User: The target is a bacterial RelE/ParE family toxin from a type II toxin-antitoxin system: MRRPTEWTNEFYLEDDGTSPVEEFLGSLDLKTRARFCWSMEQLRLRNVQAQEPLVRHLEGELWELREESRTNIYRIIYFFFTGRRIVFLHGFQKKPKRRRARSLKLPDDGI

The starting binder is a nanobody: QVQLQESGGGLVQPGGSLRLSCAASGRILRSDAMSWFRQAPGKEREFVATAFSFLGLRFYADSVQGRFTVSRDNAKNTVYLQMNSLKPEDTAVYYCAIIRADDSGNLYEYWGQGTQVTVSS

Backbone model:
């Protein structure tokens, strides 16, 4: 009987040896980096059992790991590979969260 | 639940080197960010460097990039900061910190008492 061994996280490397995810993480503030590193560890522990809100399935074999700061929304794209490997491909920032501006939309009450 | 103690601070001439150590008395988690911060007189505490166990990732403030090297010895629950090519503007109290997430991803900070680094001719 085969039992699952420990899953591993790894970053996709470009032909020149650079890591898009490492560069992306380096562009973030410290707290957001810490959240992503925690989230990647949670994904490693949960592996294929990971669910929303931690991750979301996109298409085919692609998934997204989800995090945010107070003002911005971030995603890292990954997939599960043979040998119990989680391969992180790249990360990106979505549009910033829109601040509420209710006080600025006053009274148009017919005005 | 972790206590941190820095050591290795002191007085050094410009261009010199120092190595700071930070020992943790409690368990260090794989996901912990073991970090160095510093605070100069009259200034806010600022980030210096972070070592993650995850993939050996290291991040540095622009002001120290190329001069400082952070490292971590997980077996000893210790983080180090090698400071080379020191400048008077590096003068500060240096703090070790752990940034830890709980199960919900909320961040907590654990801080050491600080060690003084003075760079002066």

Where do they meet?

Reply: Numbering each chain sequentially, the binder's CDR2 lies against the target's strand residues Asn9 to Phe11 and the neighboring helices. CDR3 reaches target Lys31, Arg35 and Trp38, while the framework helps cover target Leu30. All structures and binding outcomes here are computed, not measured.

User: Binder Leu55, in CDR2, rests against target Glu10 and Phe11. Would L55K disrupt binding?

Reply: Yes, predicted binding is severely disrupted. No reliable pose emerges, so the cause is unclear, though a long cationic chain may sit badly beside target Phe11.

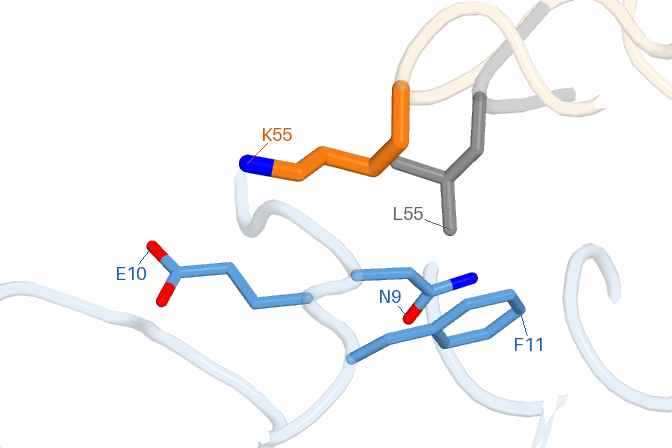
L55K near target Asn9, Glu10 and Phe11, with the old side chain gray, the new orange and target residues blue. The close-ups each come from a single predicted structure, whose polar contacts are dashed; only those that persist from model to model count as bonds in the text.

User: Is L55W with D102W expected to bind less well? Binder Asp102, in CDR3, makes a backbone hydrogen bond to target Trp38.

Reply: Yes, weaker binding is predicted. The pose is uncertain, and either bulky ring could be responsible.

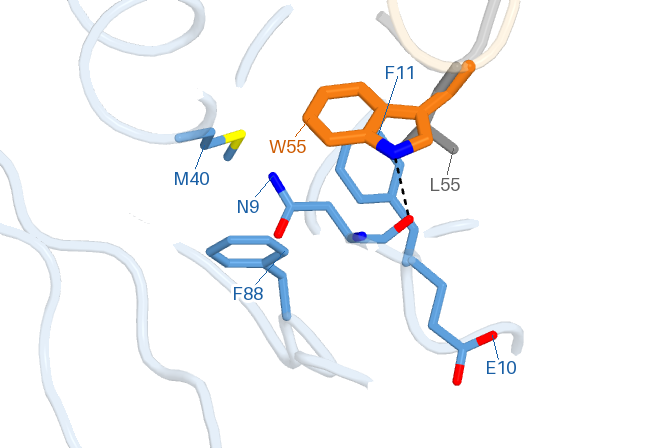
L55W near target Phe11, Met40 and Phe88.

User: Does L55D, at that same leucine, leave affinity intact?

Reply: Yes, predicted affinity is about intact. Asp55 only grazes target Asn9 and Glu10, and binder Thr50 loses target Leu30. Apparently a short side chain can forgo the leucine's packing. The starting design remains the current lead.

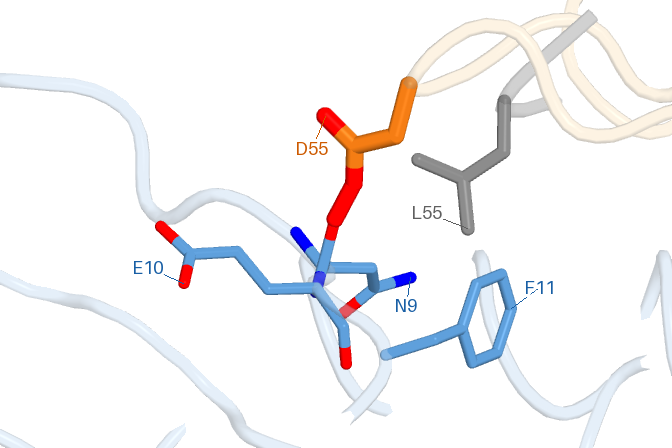
L55D near target Asn9, Glu10 and Phe11.

User: Binder Glu109, in CDR3, brushes target Lys31. Is binding diminished in the E109L mutant?

Reply: No, it is predicted to be undiminished. Leu109 finds no lasting contact, the pose shifts, and binder Arg30 meets target Arg44. The glutamate probably contributes little here, but the edit isn't kept.

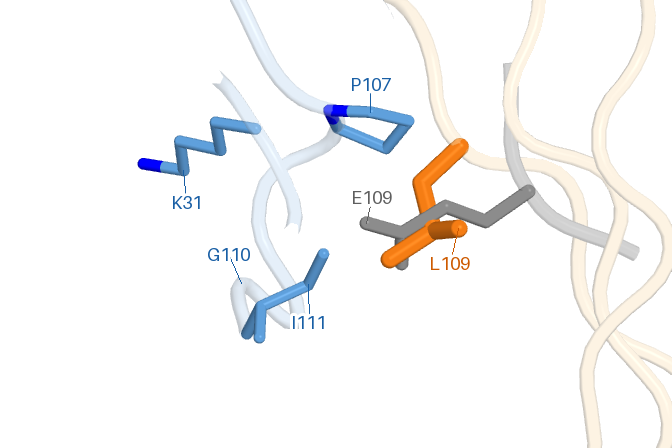
E109L near target Lys31, Pro107 and Ile111.

User: Binder Phe54, in CDR2, lies against target Asn9, Phe11 and Met40. Is F54T a help, a hindrance, or neither?

Reply: A predicted help, making this the current lead. Thr54 touches target Cys37 and Met40 and hydrogen-bonds to the Cys37 backbone. A small polar group seems to suit this helix better than a ring.

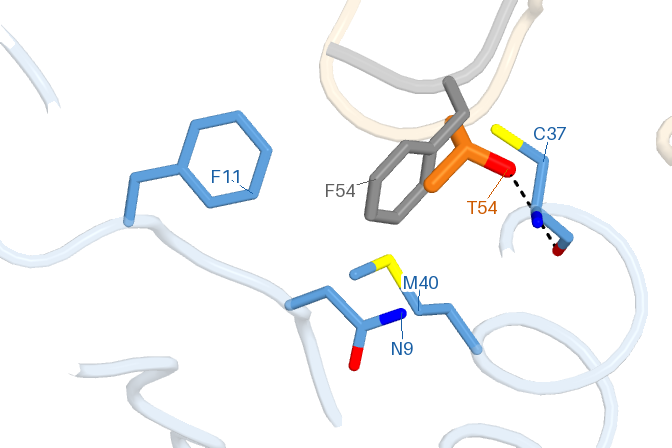
F54T near target Phe11, Cys37 and Met40.

User: Binder Leu55 now touches target Asn9 to Phe11, and Phe59 in CDR2 covers target Leu25, Gly26 and Arg33. Is the L55F, F59M mutant predicted to bind better?

Reply: No, it is predicted far worse, with no dependable pose. Crowding at 55 or losing the flat ring at 59 could contribute.

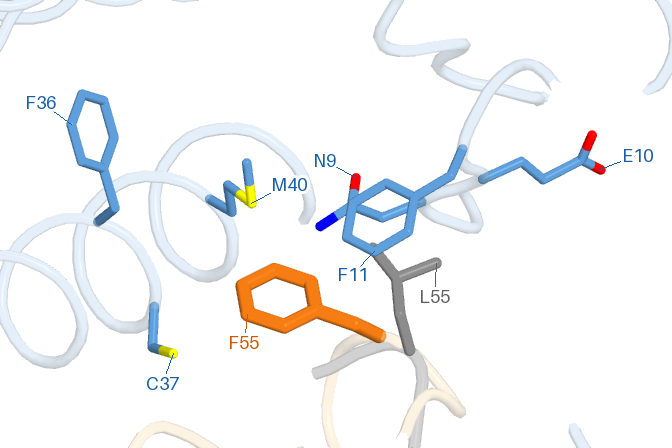
L55F near target Phe11, Cys37 and Met40.

User: Would L55I, at that strand contact, disrupt binding?

Reply: Yes, predicted binding weakens. Ile55 keeps only target Phe11, and binder Thr54 loses target Cys37, though binder Ser31 gains target Glu41. Branching near the backbone may displace the loop.

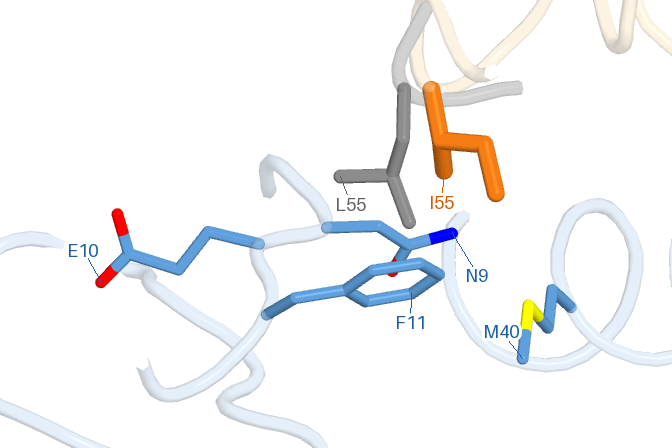
L55I near target Asn9, Glu10 and Phe11.

User: Is T54I with L55F expected to bind less well than the current lead? Binder Thr54 holds target Cys37 and Met40, beside Leu55 on the strand.

Reply: Yes, weaker binding is predicted. Phe55 keeps the strand contacts, while Ile54 touches target Cys37 and Glu41 without the hydrogen bond. The missing hydroxyl is a plausible cause, but neither edit is isolated.

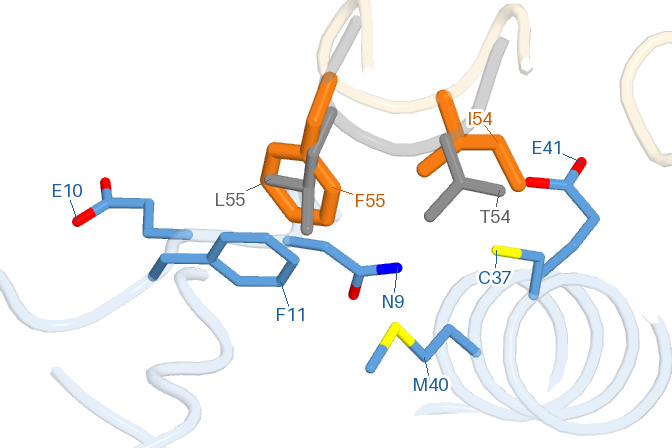
T54I and L55F near target Phe11, Cys37, Met40 and Glu41.

User: Binder Phe52, in CDR2, spans target Arg33, Ala34 and Cys37, and Asp103 in CDR3 skims target Trp38. Does F52L with D103E leave affinity intact?

Reply: No, predicted affinity drops sharply. Glu103 leans on target Trp38, but Leu52 retains only target Cys37, and binder Thr50 and Thr54 lose packing. The ring may brace CDR2, though either edit could matter.

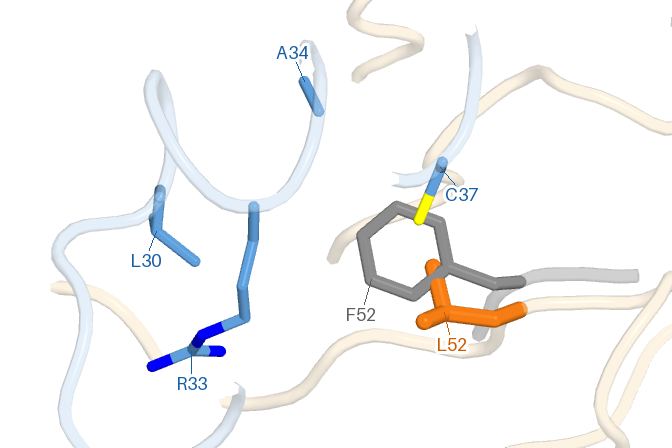
F52L near target Arg33, Ala34 and Cys37.

User: Binder Arg30, in CDR1, forms a salt bridge with target Glu41 close to target Arg44. Ala101, in CDR3, touches target Trp38. Is binding diminished by R30P with A101V?

Reply: No, it is predicted to improve, and both edits join the current lead. Pro30 makes no stable contact, while Val101 reaches target Ala34, Arg35 and Trp38. Fuller hydrophobic packing, relief of arginine repulsion, or both could explain it.

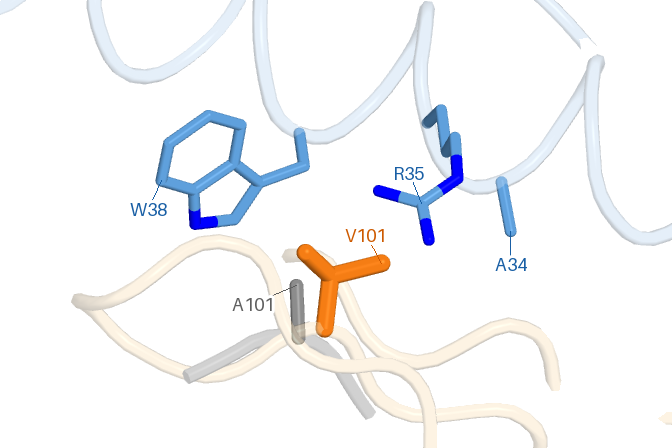
A101V near target Ala34, Arg35 and Trp38.

User: Binder Ser53, in CDR2, has no lasting target contact. What is your verdict on S53E?

Reply: Neither help nor hindrance is predicted. Glu53 also stays clear of the target, which likely explains it. The serine remains.

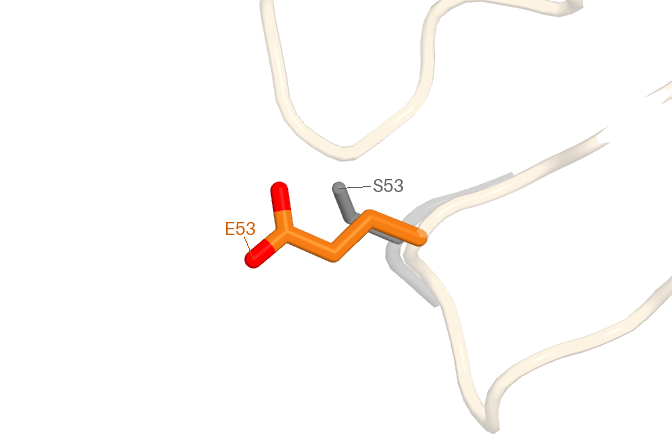
S53E, with no target residue close enough to draw.

User: Binder Ser35, in CDR1, grazes target Leu30, and Asp102 now only brushes target Trp38. Is S35L with D102L predicted to bind better?

Reply: No, it is predicted worse. Leu102 still only brushes target Trp38. Leu35 meets target Leu30, but binder Thr50 and Ile99 lose it, suggesting that the added bulk displaces existing packing.

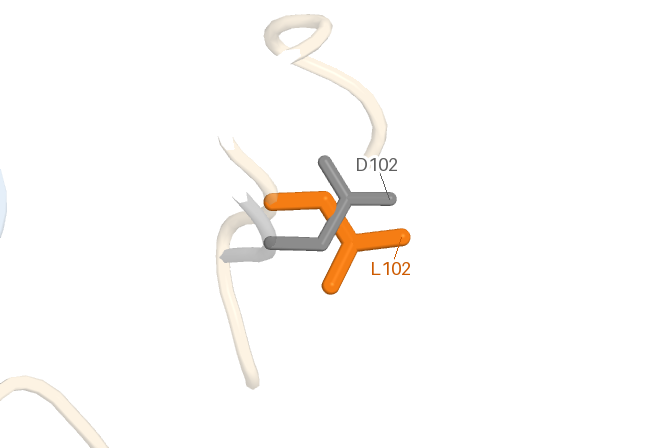
D102L, with no target residue close enough to draw.

User: Would F59W with D102T disrupt binding? Binder Phe59 covers target Leu25, Gly26 and Arg33, and Asp102 skims target Trp38.

Reply: No, predicted binding looks undisturbed, and the current lead stands. Both replacements keep those contacts. Binder Phe52 gains target Leu30, while binder Ile99 loses target Ala34. Either flat ring seems to suit the surface over the target's glycine.

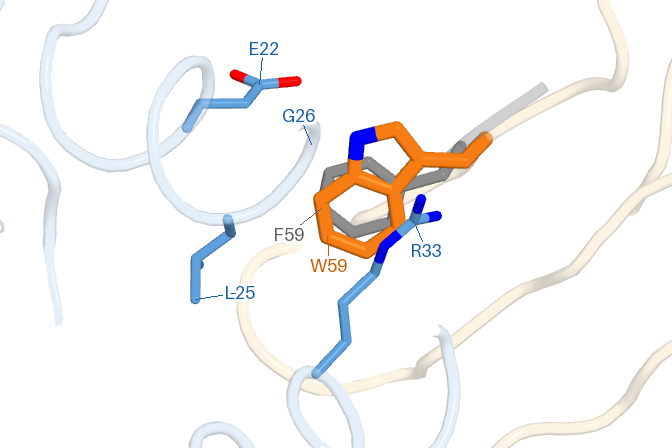
F59W near target Leu25, Gly26 and Arg33.

User: Is F52Y, at the ring spanning target Arg33, Ala34 and Cys37, expected to bind less well?

Reply: Yes, weaker binding is predicted. Tyr52 keeps those partners, but binder Thr54 loses target Cys37. The added hydroxyl may nudge the loop out of place.

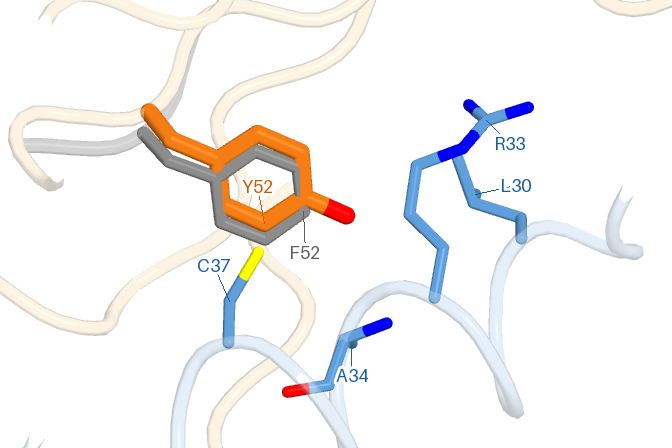
F52Y near target Arg33, Ala34 and Cys37.

User: Neither binder Leu29 in CDR1 nor Gly56 in CDR2 steadily touches the target. Does L29Y with G56S leave affinity intact?

Reply: Predicted affinity actually increases, so both enter the current lead. Neither new residue gains a lasting contact, and binder Ile99 loses target Ala34. The contacts don't explain the gain.

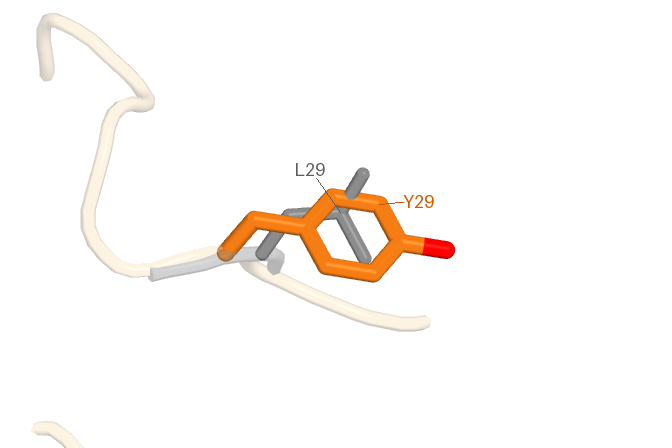
L29Y, with no target residue close enough to draw.

User: Binder Ile28, in CDR1, also lacks a stable contact. Is binding diminished by I28T?

Reply: No, it is predicted to be enhanced, and this becomes the current lead. Thr28 stays off the target, but binder Pro30 now rests on target Glu41, and binder Thr54 hydrogen-bonds to that glutamate. The edit may act indirectly through loop shape.

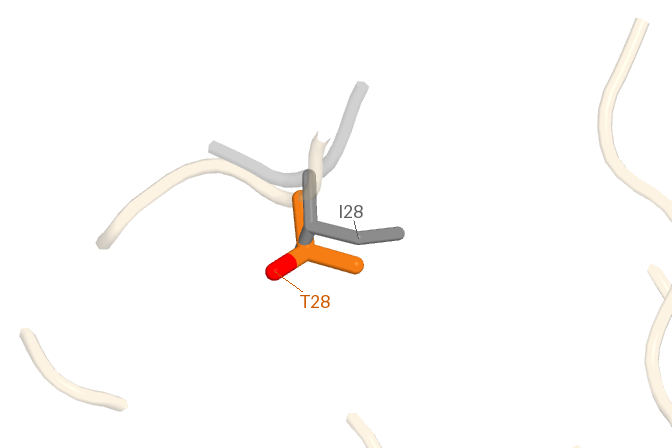
I28T, with no target residue close enough to draw.

User: Binder Leu57, in CDR2, lies against target Phe11, Glu22 and Leu25, and Asp102 has its backbone bond to target Trp38. Is L57K with D102N a help, a hindrance, or neither?

Reply: A large predicted hindrance. Asn102 keeps its bond. Lys57 forms a salt bridge with target Glu23 and a backbone bond to Glu22, but leaves Phe11 and Leu25. Binder Leu55 and Ser56 gain contacts, while Pro30 and Thr54 lose packing. The new polar contacts seem a poor trade for hydrophobic fit.

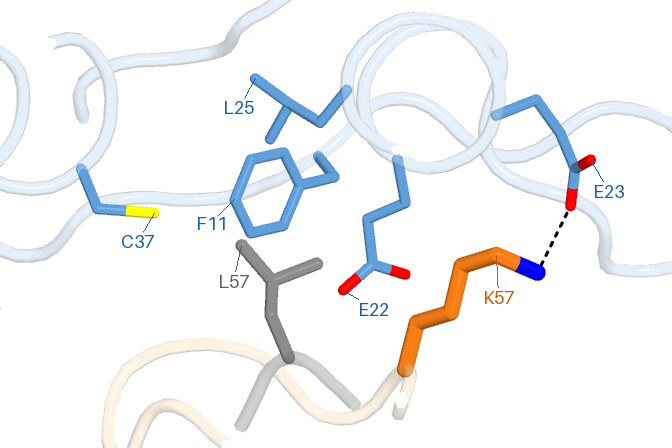
L57K near target Phe11, Glu22, Glu23 and Leu25.

User: Binder Phe59 covers target Leu25, Gly26 and Arg33, and Leu107 in CDR3 lies along target Lys31 and Arg35. Is F59D with L107D predicted to bind better?

Reply: No, it is predicted far worse. Asp59 pairs with target Arg33 and Asp107 with target Arg35, but the old packing disappears, and binder Ser31, Phe52 and Thr54 lose contacts too. Exposed salt bridges probably cannot replace the buried nonpolar surface.

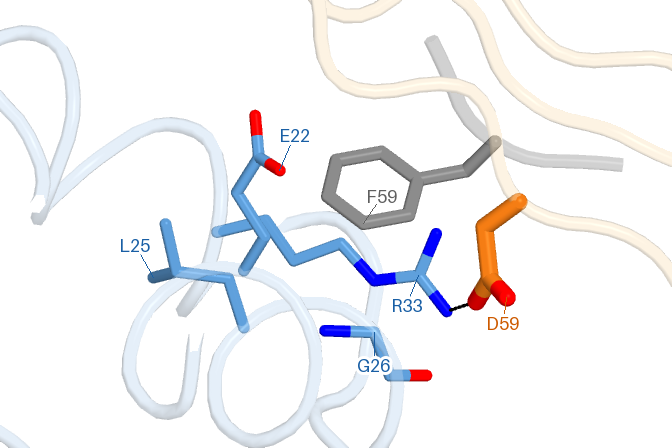
F59D near target Leu25, Gly26 and Arg33.

User: Which design comes out best?

Reply: The one carrying I28T, L29Y, R30P, F54T, G56S and A101V. It is predicted to bind far better than the start, with a confidently modelled interface: QVQLQESGGGLVQPGGSLRLSCAASGRTYPSDAMSWFRQAPGKEREFVATAFSTLSLRFYADSVQGRFTVSRDNAKNTVYLQMNSLKPEDTAVYYCAIIRVDDSGNLYEYWGQGTQVTVSS

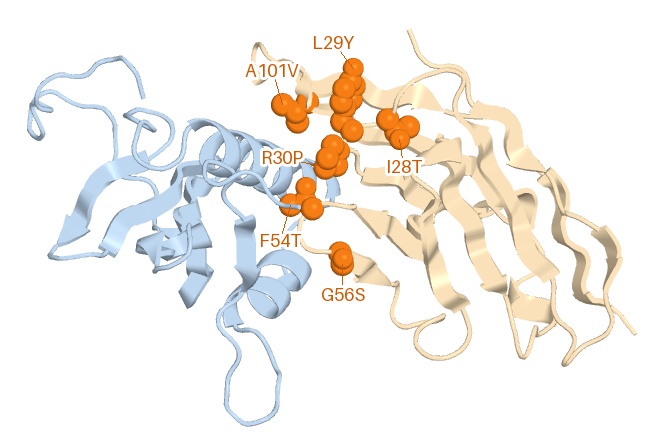
The final complex, with the target pale blue, the binder pale orange and changed side chains as orange spheres.

User: What does this target want from a binder?

Reply: The predictions favor a mostly nonpolar interface centered on CDR2: phenylalanine at binder 52 against target Ala34 and Cys37, a small hydrogen-bonding threonine at 54, leucines at 55 and 57 around target Phe11, and an aromatic ring at 59 over target Gly26. Binder Phe37, Phe47, Thr50 and Ile99 enclose target Leu30. In CDR3, the predictions favor nonpolar Val101 and Leu107 along the target helix, with backbone bonds from binder 102 and 105 to target Trp38 and Arg35. Threonine at binder 28 appears to help indirectly.

They disfavor lysine or isoleucine at binder 55, although aspartate is tolerated in the starting design, and tyrosine at 52. On the less certain evidence of paired edits, they also disfavor added bulk at binder 35 and trading the packing at 57, 59 or 107 for salt bridges.